User: What is the starting design, and how does it sit on the target?

Advisor: It is a nanobody against the motility quorum-sensing regulator/GCU-specific mRNA interferase toxin of a Rhizobium species. All structures and binding outcomes here are computed, not measured.

User: These are the sequences, numbered sequentially rather than by an antibody scheme.

Target: MEKQRPTYDLEAIKLALGSVGTLAMTTSALRDALALGFDRGGIVETIAGMDRRMFYKSMTTFADHRVWQDVYHVPARGMVLYVKFQADVVTEFTVMAFKEK

Nanobody: DVQLQASGGGSVQAGGSLRLSCVASQNISSKIVMGWYRQVPGSQRERVALIGDGRTLYAGSVEGRFTISRDNAKNSIYLQMNNLKPEDSAVYYCRAGGPGSYWGQGTQVTVSS

Predicted structure:
Amino acid sequence: MEKQRPTYDLEAIKLALGSVGTLAMTTSALRDALALGFDRGGIVETIAGMDRRMFYKSMTTFADHRVWQDVYHVPARGMVLYVKFQADVVTEFTVMAFKEK
Amino acid sequence: DVQLQASGGGSVQAGGSLRLSCVASQNISSKIVMGWYRQVPGSQRERVALIGDGRTLYAGSVEGRFTISRDNAKNSIYLQMNNLKPEDSAVYYCRAGGPGSYWGQGTQVTVSS
Repeated sequence: MEKQRPTYDLEAIKLALGSVGTLAMTTSALRDALALGFDRGGIVETIAGMDRRMFYKSMTTFADHRVWQDVYHVPARGMVLYVKFQADVVTEFTVMAFKEK
Repeated sequence: DVQLQASGGGSVQAGGSLRLSCVASQNISSKIVMGWYRQVPGSQRERVALIGDGRTLYAGSVEGRFTISRDNAKNSIYLQMNNLKPEDSAVYYCRAGGPGSYWGQGTQVTVSS
């Protein structure tokens, strides 16, 4: 399923992922970010600079239609990034993707 | 399913105080961001305050007057609202940072001149 409205409040995401110590990412998202030259500090800085106009779509995962992911197209360092977030009620926000669009 | 129940609203004169509470029906990780939002009929819901793991964020219109707090043992957040103004009148909602369907039930705050 897809929708044109964010599932998560972007300012809540930025608060949760606002430092290197609180940054949560999947292994694949971190690997892709490092390959693009973003260390953890650069990832945090990129997330801090996001705004709601960069929102692309919200979608459910293929494996579980109850889990929503918000996708942003984020201009950074001369490229446009595909950045994807997810959260569960009882867990924290996680960066699920951080790669070139 | 997680249920969120907001309470503590009421009527108060300008300059007065209220304390809102939001209780979750089951444990929510202390790392998940929770917050308060408010809505005046005919307007979009606006963010009032957020609380994360050791960090807070306030709307500029309430900074210095409102304080968000969290009691993880009670699965609760609170909003202490001081020096209330008529423009603070709204239905206040709480939200956990999970899927977008986890709004708390609203509680009405009415501030008279």

Advisor: The binder's V33 and L50 rest on the target helix spanning E11 to A16. Its framework residues Y37 and R47 engage target D9, while its I32 and P99 lie against the target loop around V89.

User: If K31E+V33S were the only difference from the start, would predicted binding stay the same?

Advisor: No, it would decrease. Binder K31 lies against target E92, and binder V33 against target A12, L15 and A16. The variant has no reliable pose. Charge repulsion or lost hydrophobic contact could be responsible, but this trial cannot separate them.

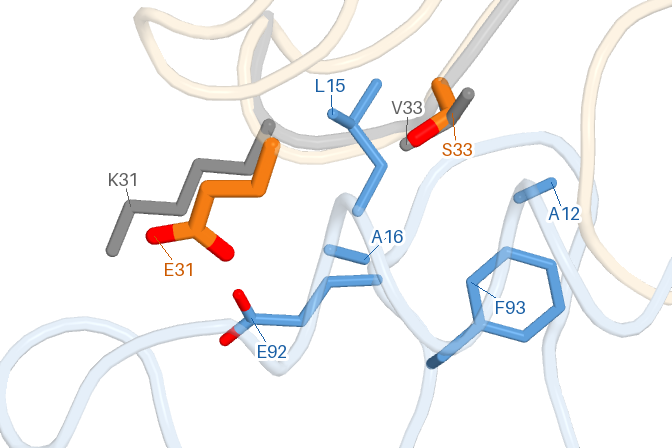
K31E+V33S overlaid on the earlier pose near target A12, L15, A16 and E92, with old side chains gray, new ones orange and target residues blue. Only one of the repeated predictions is pictured each time, with dashes for its possible hydrogen bonds; a bond that most other predictions lack is treated as absent in the text.

User: Does modelled binding survive N27G+I32Y intact?

Advisor: No, it weakens. In CDR1, N27 only grazes target V90, while I32 rests on target V89 and T91. No dependable pose emerges, and neither mutation can be blamed individually.

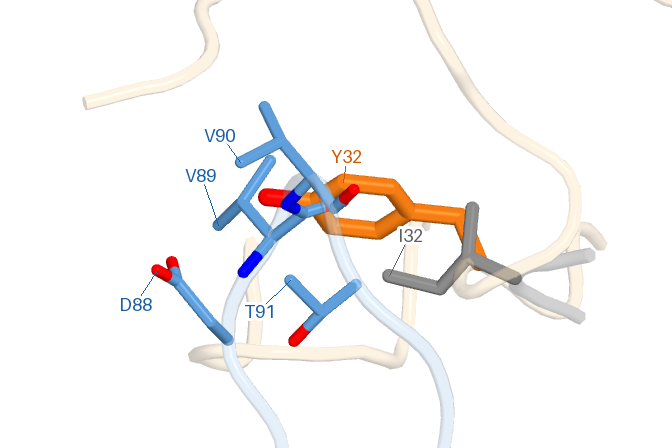
I32Y overlaid on the earlier pose beside target D88 to T91.

User: If we make G52V+G97Q, do we lose predicted affinity?

Advisor: No, we gain a great deal. Both glycines hardly reach the target. Now V52 in CDR2 meets target L15, while Q97 in CDR3 hydrogen-bonds to the target's D9 backbone and contacts A12 and F93. Filling empty space probably helps, though the credit is shared. The variant with this pair becomes the running best.

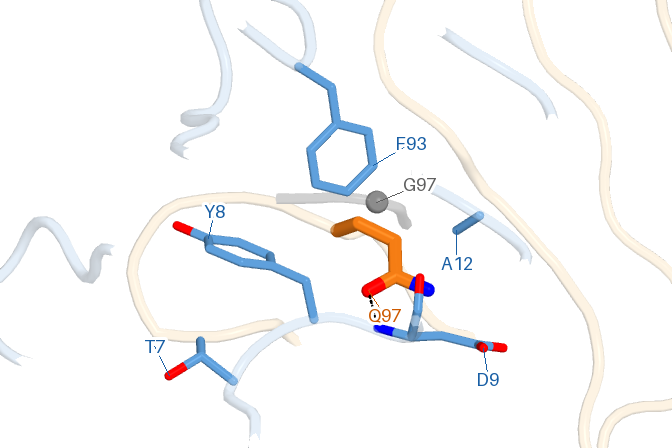
G97Q with target Y8, D9, A12 and F93.

User: Would R55I alone leave predicted binding unchanged?

Advisor: No, it would drop sharply. R55 in CDR2 hydrogen-bonds to the backbone of target L15 and A16 and touches T22. Isoleucine's side chain cannot donate hydrogen bonds, which may explain why no reliable pose remains.

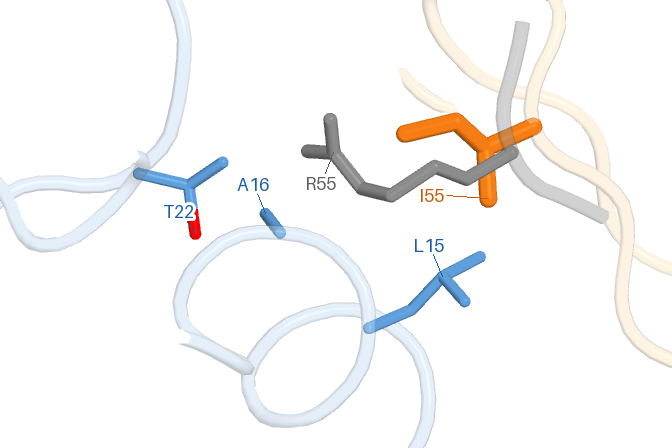
R55I with target L15, A16 and T22.

User: Does computed binding hold up under G100I?

Advisor: No, it weakens greatly. G100 in CDR3 skims target R66 and W68, and isoleucine only skims R66. The contacts don't explain the loss, though the loop may need glycine's flexibility.

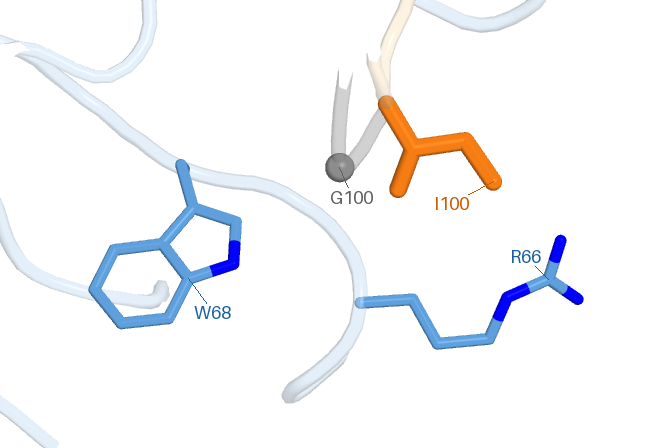
G100I with target R66 and W68.

User: Does P99R cost predicted affinity?

Advisor: No, we gain it. P99 in CDR3 rests on target D88 and V89. R99 forms a salt bridge with D88, and its backbone hydrogen-bonds to target Y8, W68 and A87. Replacing proline also frees a backbone NH, and these gains apparently outweigh the nearby positive charge of target R66. P99R joins the running best.

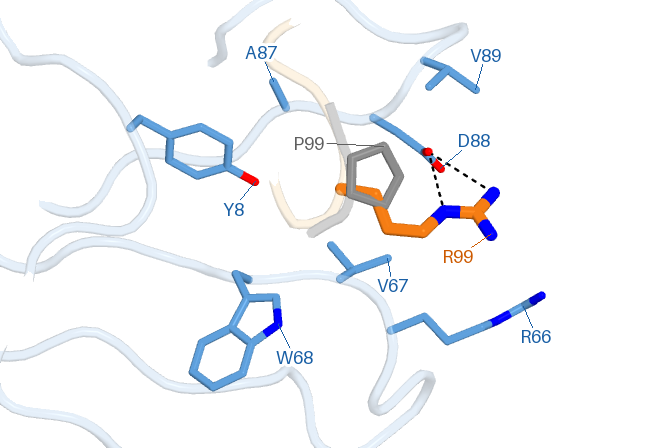
P99R with target Y8, R66, W68, A87 and D88.

User: With R55A as the only change, would modelled binding stay the same?

Advisor: No, it would decrease. Alanine still touches target L15 but loses arginine's hydrogen bond to that backbone, suggesting that nonpolar contact is insufficient here.

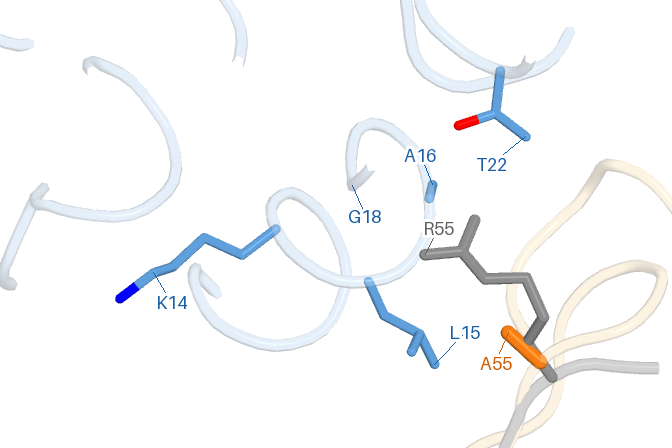
R55A with target L15, A16 and T22.

User: Does predicted binding survive R55E?

Advisor: No, it weakens severely, and the pose becomes uncertain. Glutamate is polar, but it cannot replace arginine as a hydrogen-bond donor to the target's L15 backbone.

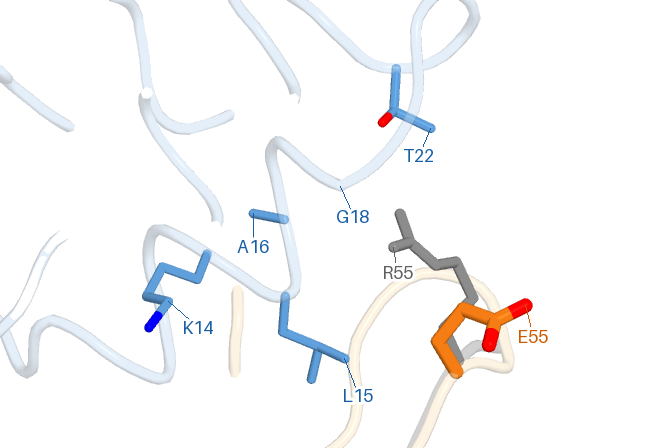
R55E with target K14, L15 and A16.

User: If we make L57I+Q97F, do we lose computed affinity?

Advisor: Yes, it falls steeply, with no trustworthy pose. L57 in CDR2 leans on target L15, and binder Q97 bonds to the target's D9 backbone. Altered packing or the loss of glutamine's amide could each contribute.

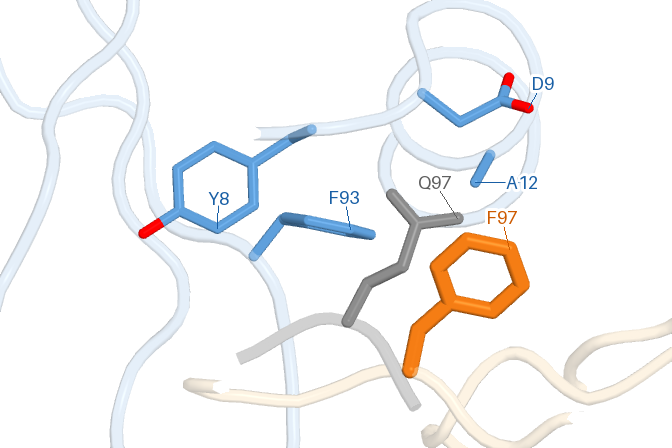
Q97F with target Y8, D9, A12 and F93.

User: If I32N were the only difference, would predicted binding remain the same?

Advisor: Yes, about the same. Asparagine trades isoleucine's contact with target V89 and T91 for hydrogen bonds to the backbone of target D88 and T91. The exchange seems even, and the running best keeps I32.

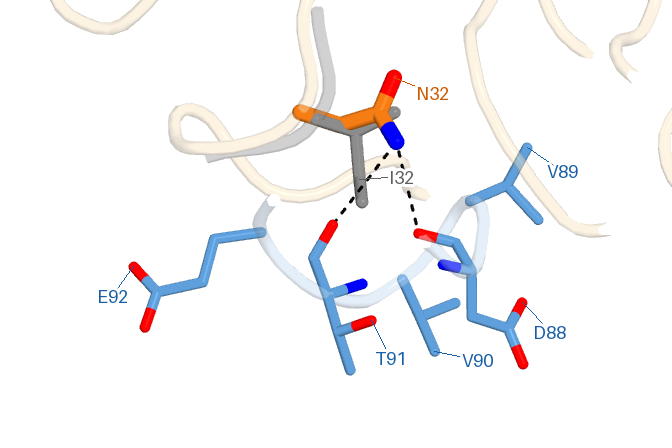
I32N with target D88, V89 and T91.

User: Does modelled binding come through L50V intact?

Advisor: No, it weakens. L50 in CDR2 covers target E11, A12 and L15, whereas the shorter valine scarcely reaches L15. Binder L57 also loses contact with that leucine.

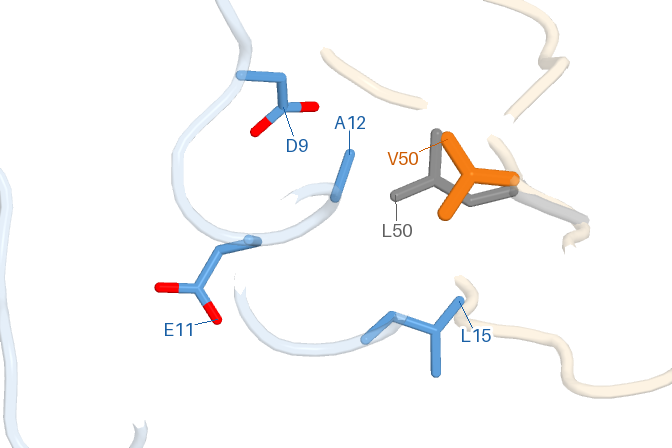
L50V with target E11, A12 and L15.

User: Do we lose predicted affinity with L50S?

Advisor: Yes, it falls heavily. Serine also only brushes target L15, and it is polar. Together with valine, this suggests that the position needs both reach and hydrophobicity.

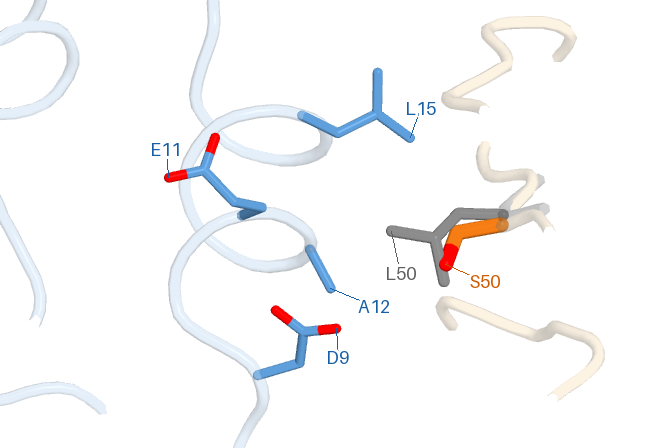
L50S with target E11, A12 and L15.

User: Would G98L alone leave computed binding unchanged?

Advisor: No, it would increase. G98 in CDR3 makes only glancing contact, while leucine settles against target A87, D88 and V89, probably burying more surface. G98L is carried forward.

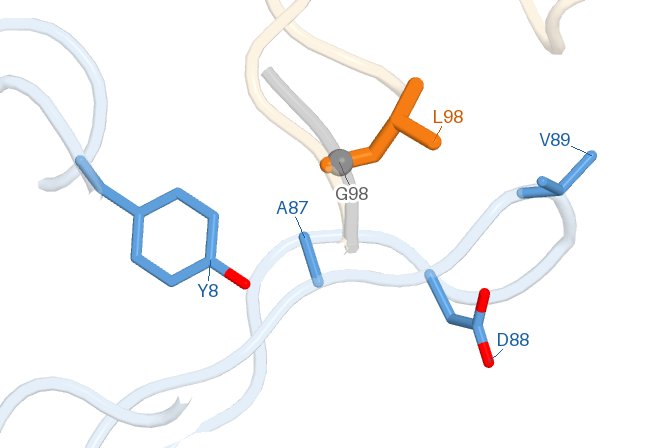
G98L with target A87, D88 and V89.

User: Does predicted binding survive R99Q intact?

Advisor: No, it weakens greatly. Glutamine keeps the backbone bond to target A87 but loses those to Y8 and W68, along with the D88 salt bridge. Removing proline therefore seems insufficient, and arginine itself appears to matter.

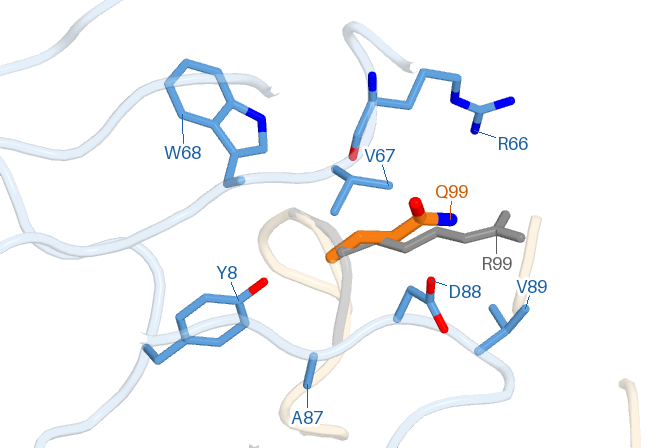
R99Q with target Y8, W68, A87 and D88.

User: If we make R55P, does modelled affinity drop?

Advisor: Yes, it falls. Proline touches target L15 but gives up the bonds to the L15 and A16 backbone and the contact with T22. Like the other replacements here, it lacks a side-chain donor.

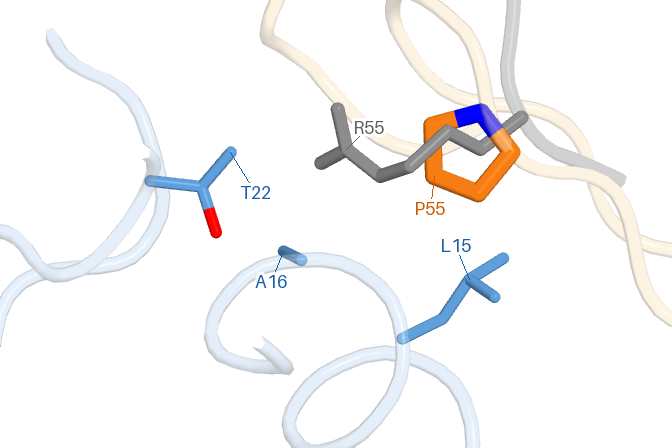
R55P with target L15, A16 and T22.

User: With only I32H changed, would predicted binding stay the same?

Advisor: No, it would increase. In the running best, I32 now just grazes the target loop. Histidine hydrogen-bonds to the backbone of target D88 and T91, as asparagine does, and also rests on V89, which may be its advantage. Binder R99 gains a salt bridge to target D64 too. I32H joins the running best.

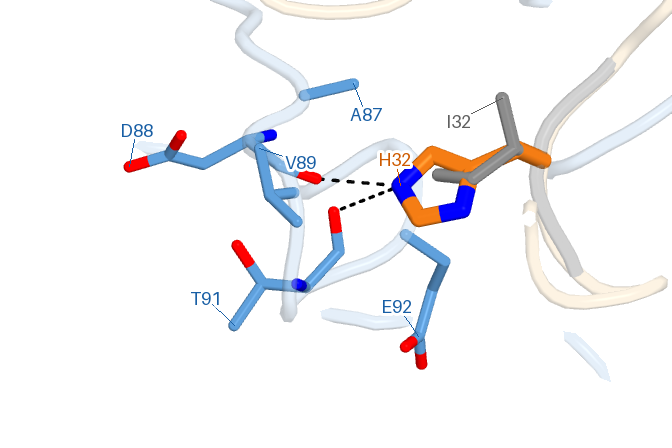
I32H with target D88, V89 and T91.

User: Does computed binding withstand Q97Y+L98F?

Advisor: No, it weakens greatly. Y97 keeps a bond to the target's D9 backbone, but F98 retains only V89 from leucine's target contacts. Binder R99 loses its bonds to target Y8 and D88. The rings may together displace CDR3, though neither is tested alone.

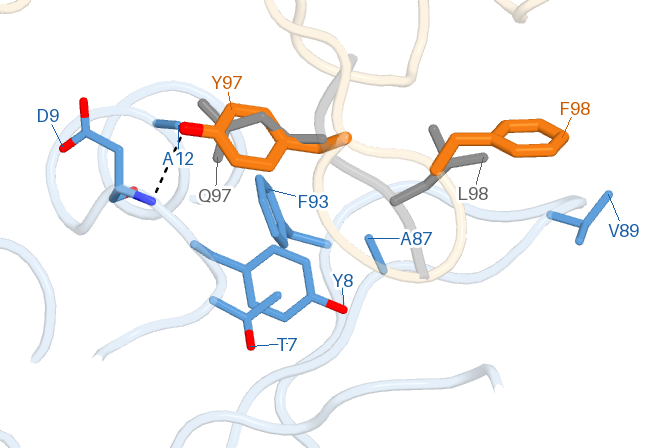
Q97Y+L98F with target D9, A87, V89 and F93.

User: Do we lose predicted affinity with R95Y?

Advisor: Yes, a great deal. R95 in CDR3 hydrogen-bonds to the target's T7 backbone, whereas tyrosine merely brushes target A12. Binder Q97 also loses its bond to target D9, so the disruption seems to spread.

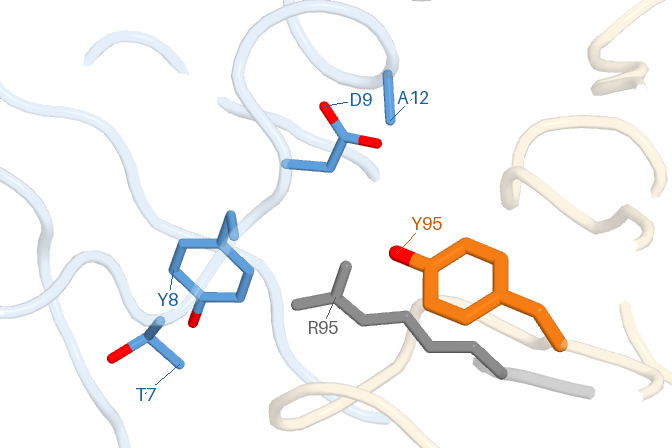
R95Y with target T7, D9 and A12.

User: If I51F were the only difference, would modelled binding remain the same?

Advisor: No, it would decrease sharply. Either residue at this CDR2 position hardly touches target L15. Yet binder L50 and L57 lose contact with L15, and binder L98 with target A87, suggesting that the larger ring disturbs the nanobody's own packing.

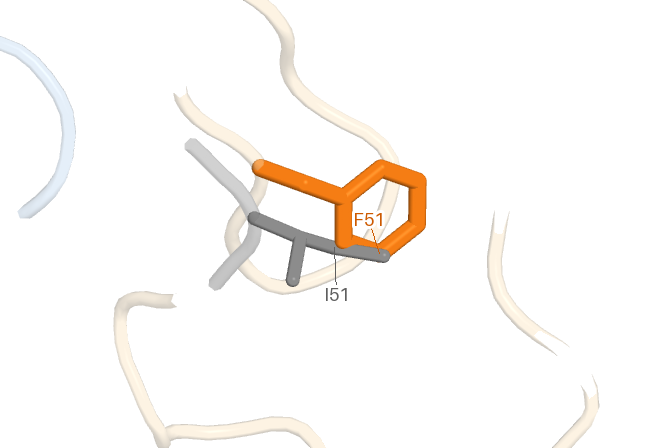
I51F, with no target residue close enough to be drawn.

User: Which design is best overall?

Advisor: The one carrying I32H+G52V+G97Q+G98L+P99R. It has a confident modelled interface and is predicted to bind far better than the start.

Final sequence: DVQLQASGGGSVQAGGSLRLSCVASQNISSKHVMGWYRQVPGSQRERVALIVDGRTLYAGSVEGRFTISRDNAKNSIYLQMNNLKPEDSAVYYCRAQLRGSYWGQGTQVTVSS

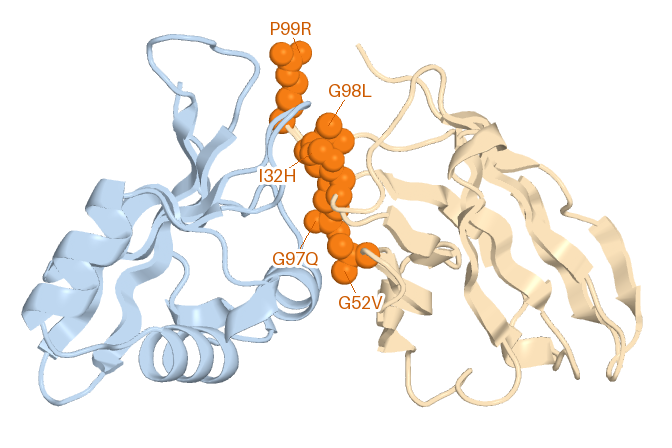
The final complex, with the target pale blue, the binder pale orange and side chains that differ from the start as orange spheres.

User: What does this target want from a binder?

Advisor: The predictions favor hydrophobic cover on the target's helix, from binder V33, L50, V52 and L57, and on its A87 to V89 loop, from binder L98. They also favor hydrogen-bond donors facing exposed target backbone: binder R55 at L15 and A16, R95 at T7, Q97 at D9, and H32 at D88 and T91. Binder R99 pairs with the target's acidic D64 and D88, while framework Y37 and R47, never varied here, hold target D9.

They disfavor replacing the binder's arginines at 55, 95 and 99, shortening L50, enlarging I51 or G100, and placing aromatic rings at both 97 and 98.